The target is a DUF6884 domain-containing protein from Kitasatospora.

Target sequence: MYGATVRKLYVVSCGERKNPLAETEPVPAGLIYTGPLHKALRRAVESVIDEKAGDRLLILSDYYGLLDLSDPVRDYNGIRFKDNHLQAATKDHIYTDAVKKGVDTATEVIVVASAEYLTRCRQVWPHAGTVMEGVHGTGLMMARAKEIYTDPSRIAEFLTYAPGHGHGGRKCGVQTAH

Starting minibinder: MTKEERVELLAKMIRDQLGDTLDDVLENPDKSPSEKKAYAERKVKQYGIKSPDAEEVIEKLLNN

Folding the sequences together gives this model.
Amino acid sequence: MYGATVRKLYVVSCGERKNPLAETEPVPAGLIYTGPLHKALRRAVESVIDEKAGDRLLILSDYYGLLDLSDPVRDYNGIRFKDNHLQAATKDHIYTDAVKKGVDTATEVIVVASAEYLTRCRQVWPHAGTVMEGVHGTGLMMARAKEIYTDPSRIAEFLTYAPGHGHGGRKCGVQTAH
Amino acid sequence: MTKEERVELLAKMIRDQLGDTLDDVLENPDKSPSEKKAYAERKVKQYGIKSPDAEEVIEKLLNN
């Protein structure tokens, strides 16, 4: 009865700046990213997320794919989606992570990250929305995040979906016939 | 690294991650001690920190 039903999935980007401990031992994903942008994105999600309603938060890592805050991770030496690095997590890797975490069927996915991460999320969830449409660069993204965490109701004003998509779950069902 | 060093480091990493958000709760005079403890427990659990480290990290957060 009580299942793994996910109402809203929030996906935040990782960051380049990592806790130095991660060079020598695994660190929880929720604690490894130390940059001010990542912190601002997390604070924005914290202000809107309703875990009791079945909302989830995951971090999208350029190397590891999708991470829960408790997942142990190590530093990955600057591997980034924007560089098209050969070791960066692929579409299939991210999809596999989504299945393992039970979020592949999420019907509402909200990306709180730059366009590079949105693009990767839309390969898995074509319906994924963003709160950063038209927002470019760390400073403006931090300002948008601050607008959300100082007035959480404003997230609805910023939320933008891909043209022609609103309910990607039905499309996912067509592709996953086994 | 000793257990004491690990607990202190984990508490520091949590403080660094949460920044002002942590202070908004733990320094809020309108929140009871039990509410502050529940918040710290939720955060420690979210990061996957297990007992006995978990209890010590919670105490470090509450006592600053």

All structures and binding effects described here are computed, not measured, and may be mistaken.

The first candidate makes two substitutions in the binder, Gln17His in helix 1 and Asp24Glu in helix 2, and scores about level with the start. Gln17 rests against the target's Leu31; histidine keeps that contact, reaches the target's Lys39 and Arg42, and hydrogen-bonds to the arginine. Glu24 preserves the aspartate's salt bridge to target Arg43. The added contacts bring no evident benefit, so the start remains the running best.

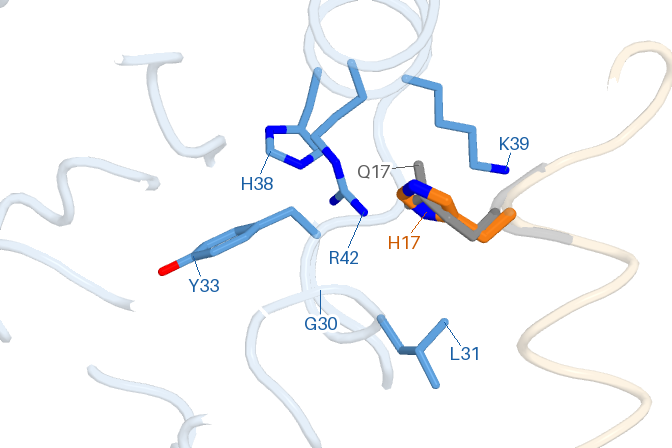
Gln17His, with the old side chain in gray, the new one in orange, and target residues including Leu31, Lys39 and Arg42 in blue. Each close-up shows one of several predicted models, with close polar atoms joined by dashes; only those that persist from model to model count as bonds in the text.

Gln17Thr with Gln46Arg, in helix 3, ranks lower. Threonine still touches target Leu31. Arginine replaces the glutamine's hydrogen bonds to target Glu51 and the Ser70 backbone with salt bridges to Glu46 and Glu51, but the binder's Arg42 loses its own bridge to Glu46. The two arginines may compete for that carboxylate, though the threonine could equally be responsible.

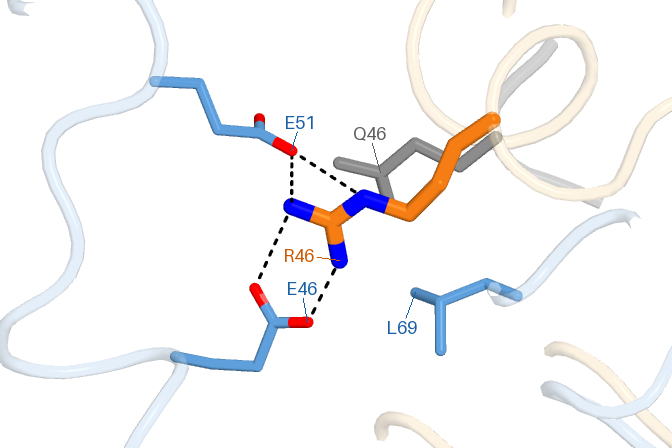
Gln46Arg beside target Glu46, Glu51 and Leu69.

Next come Met13Ile and Gln17Tyr, both in helix 1, and predicted affinity increases. The pose shifts. Ile13 keeps the methionine's contacts with target Asn19 and Leu31 and exchanges Leu21 for Thr34. Where glutamine touched only Leu31, Tyr17 also lies against the target's Gly30, His38, Lys39 and Arg42 and hydrogen-bonds to the backbone of Gly30 and Tyr33. A ring with a polar tip plausibly suits this mix of aliphatic surface and exposed backbone, although the two substitutions share the credit. Both carry forward in the new running best.

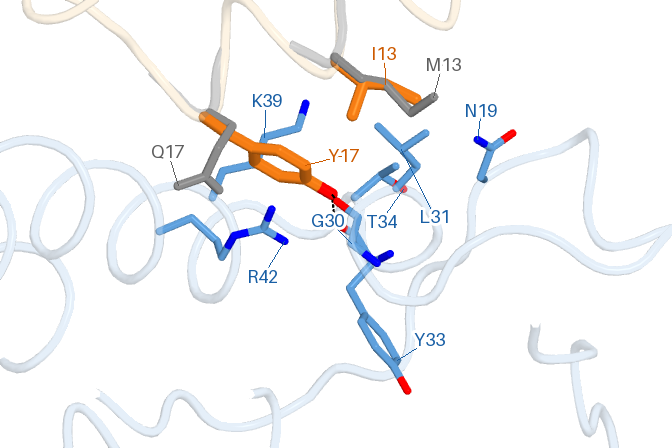
Gln17Tyr and Met13Ile, with the old binder laid onto the new pose, near target Asn19, Gly30, Leu31, Tyr33 and Thr34.

Arg6Tyr and Leu18Phe, also in helix 1, are strongly disfavored by the calculation. Tyr6 packs against target Leu21 as the arginine does, but cannot make its salt bridge to Glu25. Phe18 finds only the leucine's existing partner, target Glu46, and the binder's Ile13 slips off Thr34. Lost charge pairing or awkward bulk could explain the drop.

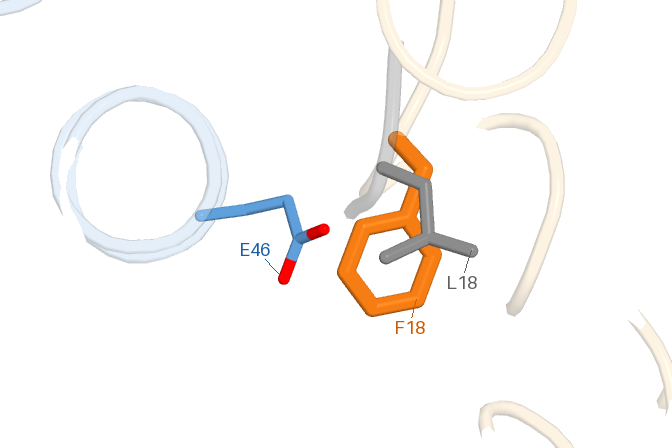
Leu18Phe against target Glu46.

Combining Tyr17Gln with Gln46Arg leaves predicted affinity essentially unchanged. Glutamine gives up much of the ring's packing and the bond to target Tyr33, yet holds the Gly30 backbone and hydrogen-bonds to target Arg42. Arg46 trades a hydrogen bond to target Glu51 for salt bridges to both Glu46 and Glu51. These may offset the lost packing; in any case, tyrosine is not the only workable residue at 17. The running best stands.

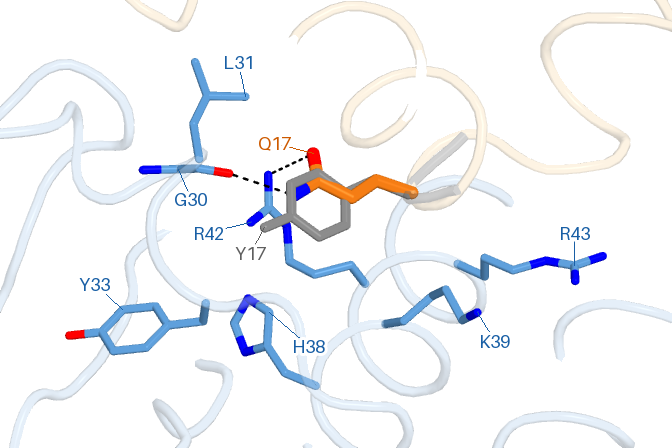
Tyr17Gln among target Gly30, Leu31, Tyr33, Lys39 and Arg42.

A candidate carrying Arg6Met and Ile14Val scores far below the running best. It cannot be placed reliably on the target, so only the old contacts offer clues. Methionine removes the charge that pairs with target Glu25, and valine shortens a side chain resting on Leu31. Either could loosen helix 1.

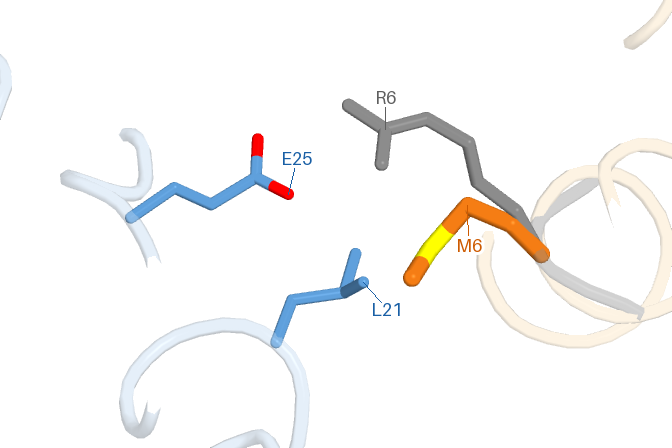
Arg6Met, laid onto the earlier design's pose, beside target Leu21 and Glu25.

With Met1Tyr at the N-terminus and Gly19Asp at the end of helix 1, predicted affinity decreases sharply. Tyr1 adds target Pro20 to the methionine's contact with Leu21, while position 19 only grazes target Arg43 before and after. Elsewhere, the binder's Asp16 and Tyr17 lose their packing on target Lys39 and His38, respectively. These modest changes hardly explain so large a fall; perhaps the turn between the helices needs glycine's flexibility.

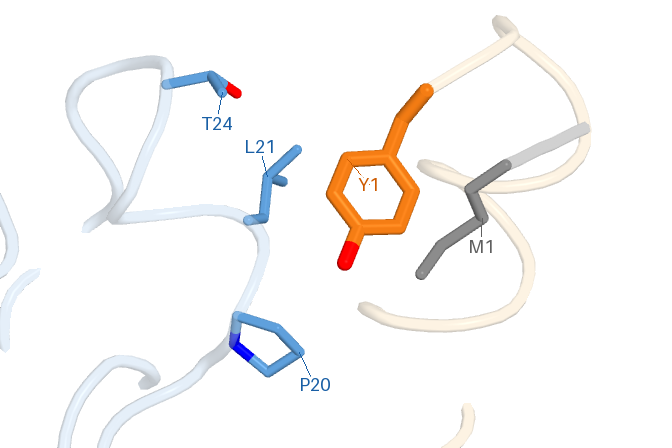
Met1Tyr next to target Pro20, Leu21 and Thr24.

Leu9Ile in helix 1, together with Tyr47Val in helix 3, ranks much lower. No dependable pose emerges. In the running best, Leu9 covers target Pro20 and Leu21, and Tyr47 spans Leu31 and Leu69. Valine is probably too short to bridge those leucines, and both replacements are beta-branched, which helices tend to accommodate less well.

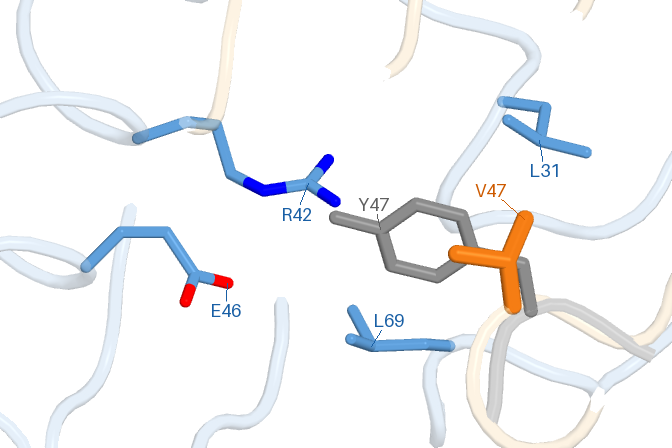
Tyr47Val, laid onto the earlier design's pose, with target Leu31, Arg42, Glu46 and Leu69.

The calculation heavily disfavors Tyr17Lys paired with Gln46Gly. The binding mode becomes uncertain. Lysine would put a positive charge beside the target's Lys39 and Arg42, where the neutral ring sits. Glycine removes the side chain that meets target Glu51 and Leu69 and may also destabilize helix 3.

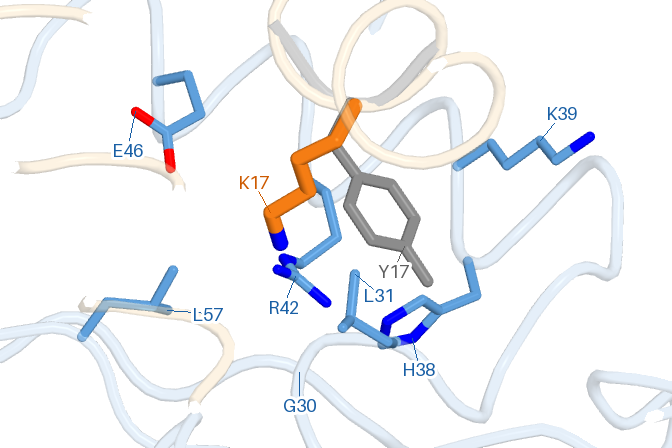
Tyr17Lys, laid onto the earlier design's pose, near target His38, Lys39 and Arg42.

Ile13Val and Tyr17Asp together score well below the running best, by a large margin. Again the complex cannot be modelled with confidence. Valine offers less surface to target Asn19, Leu31 and Thr34. Aspartate might seem to complement the basic residues nearby, but it is probably too short to reach the backbone groups that tyrosine bonds to, and a charge is costly to bury.

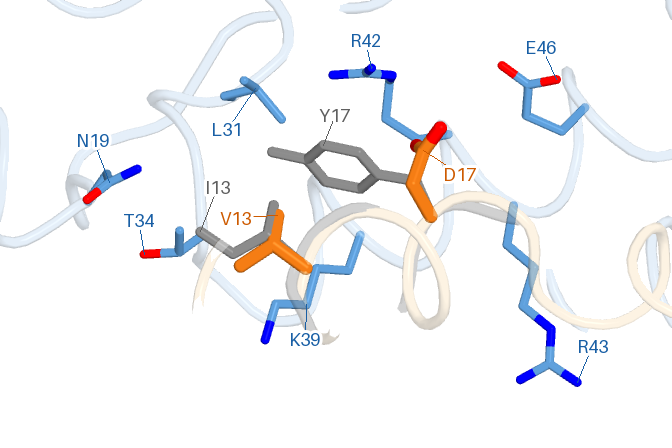
Tyr17Asp and Ile13Val, laid onto the earlier design's pose, near target Leu31, Thr34, Lys39 and Arg42.

The pairing of Leu10Tyr in helix 1 with Asp24Ile in helix 2 is favored by the calculation. Leu10 touches only target Leu21, whereas tyrosine spans Leu21 and Leu31. The binder's Leu9 also gains target Asn19, though Gln46 loses its hydrogen bond to Glu51. In this pose neither aspartate nor isoleucine at 24 makes a lasting target contact, so broader hydrophobic coverage by Tyr10 is the likelier cause, though an effect of Ile24 on the fold is possible. Both join the running best.

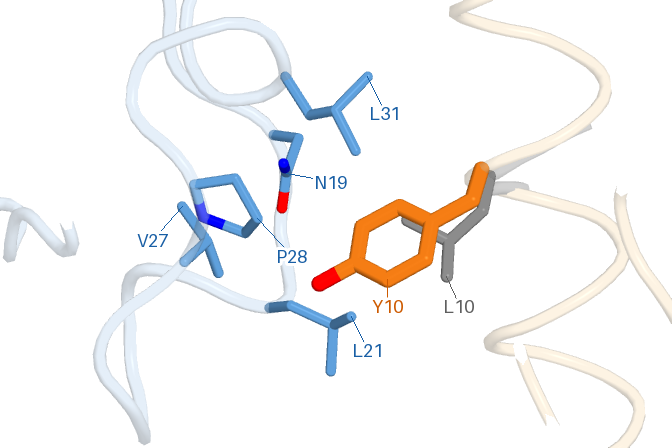
Leu10Tyr among target Asn19, Leu21, Val27, Pro28 and Leu31.

Tyr17Ile with Thr21Tyr, in helix 2, brings a steep decrease in predicted affinity. Isoleucine still touches the target's Lys39 and Arg42, but loses Leu31, His38 and both hydrogen bonds to the backbone. Tyr21 settles against target Glu46 and Ser47, which threonine only brushes, while the binder's Lys43 loses its bridge to Glu51. The new packing apparently cannot make up for the lost polar interactions.

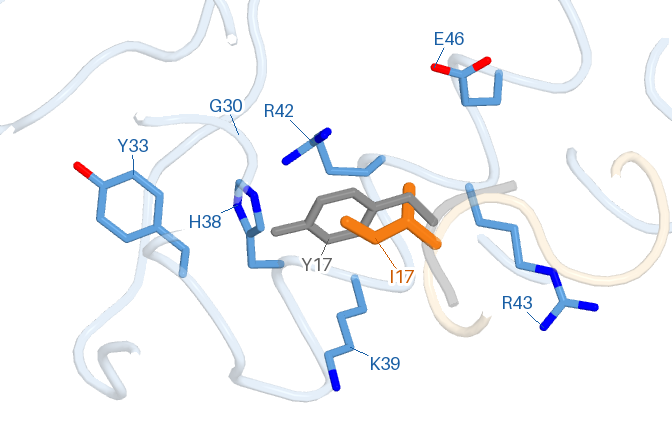
Tyr17Ile near target Gly30, Tyr33, His38, Lys39 and Arg42.

Substituting Tyr10Ala and, in the loop after helix 3, Ile49Met gives a candidate that ranks lower. Alanine loses target Leu21 and scarcely reaches Leu31, and methionine fails to keep the isoleucine's hold on Leu31. Both changes strip packing from the same leucine, which supports its importance without showing which loss matters more.

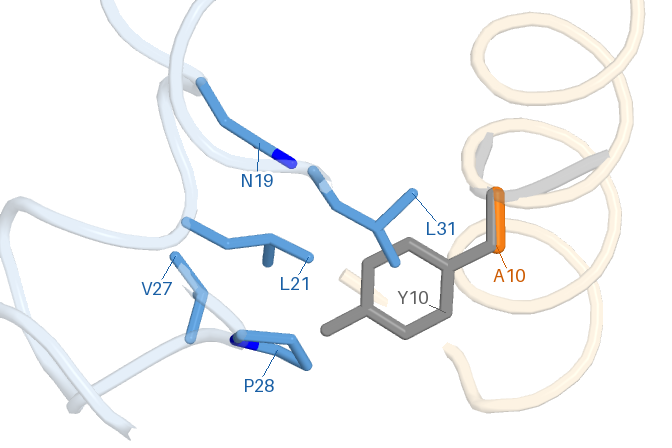
Tyr10Ala facing target Leu21, Val27, Pro28 and Leu31.

When helix 3 takes Arg42Gln and Lys43Gln, the binder scores far below the running best. Neither glutamine engages the target consistently. The binder's Arg42 had been lying against target Lys52, a like charge, whereas Lys43 had bridged Glu46 and Glu51, so losing the lysine is the more obvious cost. Helix 1 suffers too, with Tyr17 leaving target Leu31 and Leu18 leaving Glu46.

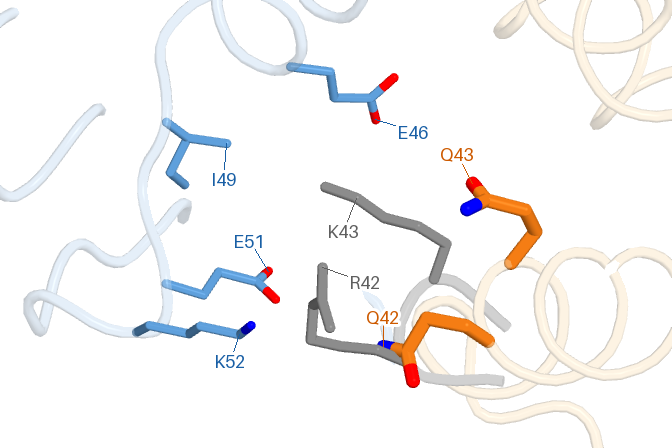
Lys43Gln and Arg42Gln opposite target Glu46, Glu51 and Lys52.

Asp16Glu and Tyr17Asn, neighbors in helix 1, rank much lower. Glu16 retains the aspartate's salt bridge to target Lys39. Asparagine keeps the bond to the target's Gly30 backbone and the contact with Arg42, but loses Tyr33, Leu31, His38 and Lys39, and the binder's Leu9 and Ile13 both come away from target Asn19. Glutamine at 17 also gave up packing, but it is longer, hydrogen-bonded to target Arg42 and came with Arg46, any of which might explain why it fared better.

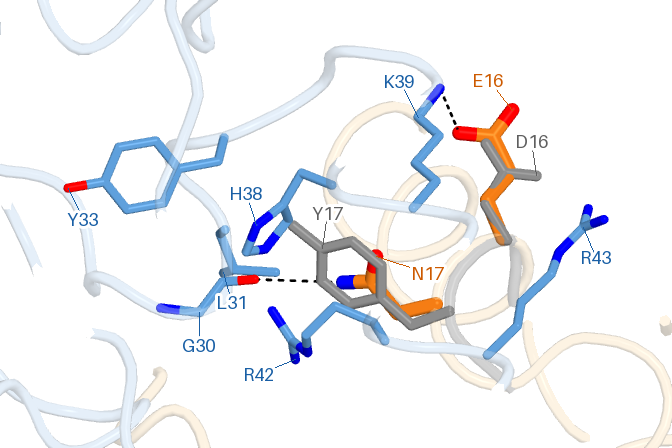
Tyr17Asn and Asp16Glu near target Gly30, Tyr33, Lys39, Arg42 and Arg43.

The best design overall carries Leu10Tyr, Met13Ile, Gln17Tyr and Asp24Ile. It ranks far higher than the start, and its interface is predicted with confidence.

Final minibinder: MTKEERVELYAKIIRDYLGDTLDIVLENPDKSPSEKKAYAERKVKQYGIKSPDAEEVIEKLLNN

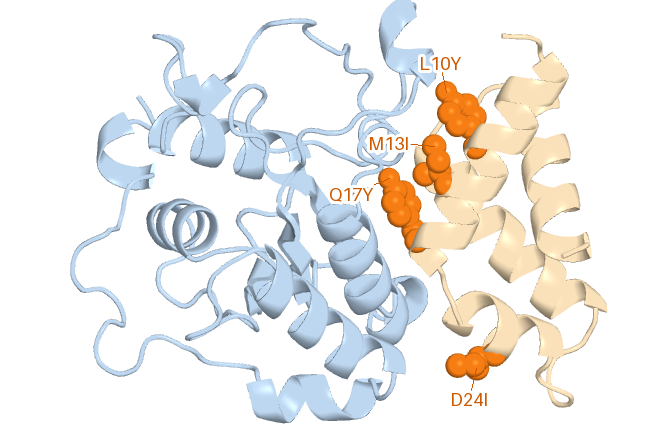
The whole final complex, with the target in pale blue, the binder in pale orange, and side chains that differ from the start as orange spheres.

The predictions favor a binder that thoroughly covers the target's Leu21 and Leu31. Helix 1 does this with sizeable hydrophobic side chains at Leu9, Tyr10, Ile13 and Ile14, helped by Tyr47 and Ile49. Position 17 is best served by a neutral side chain long enough to pack against target Arg42 and hydrogen-bond to the backbone around Gly30: tyrosine does this most fully, while glutamine holds level alongside Arg46. Around that core, the favored designs match charges, with binder Asp16 and Asp20 facing target Lys39 and Arg43, and binder Lys43 facing Glu46 and Glu51.

The calculation argues against shortening the side chains around target Leu31, putting a charged, short or purely aliphatic residue at 17, removing the positive charges at binder positions 6, 42 and 43, and adding aromatic bulk at the margins, at 1, 18 or 21. Because every candidate changes two residues, each of these preferences is an inference from paired substitutions.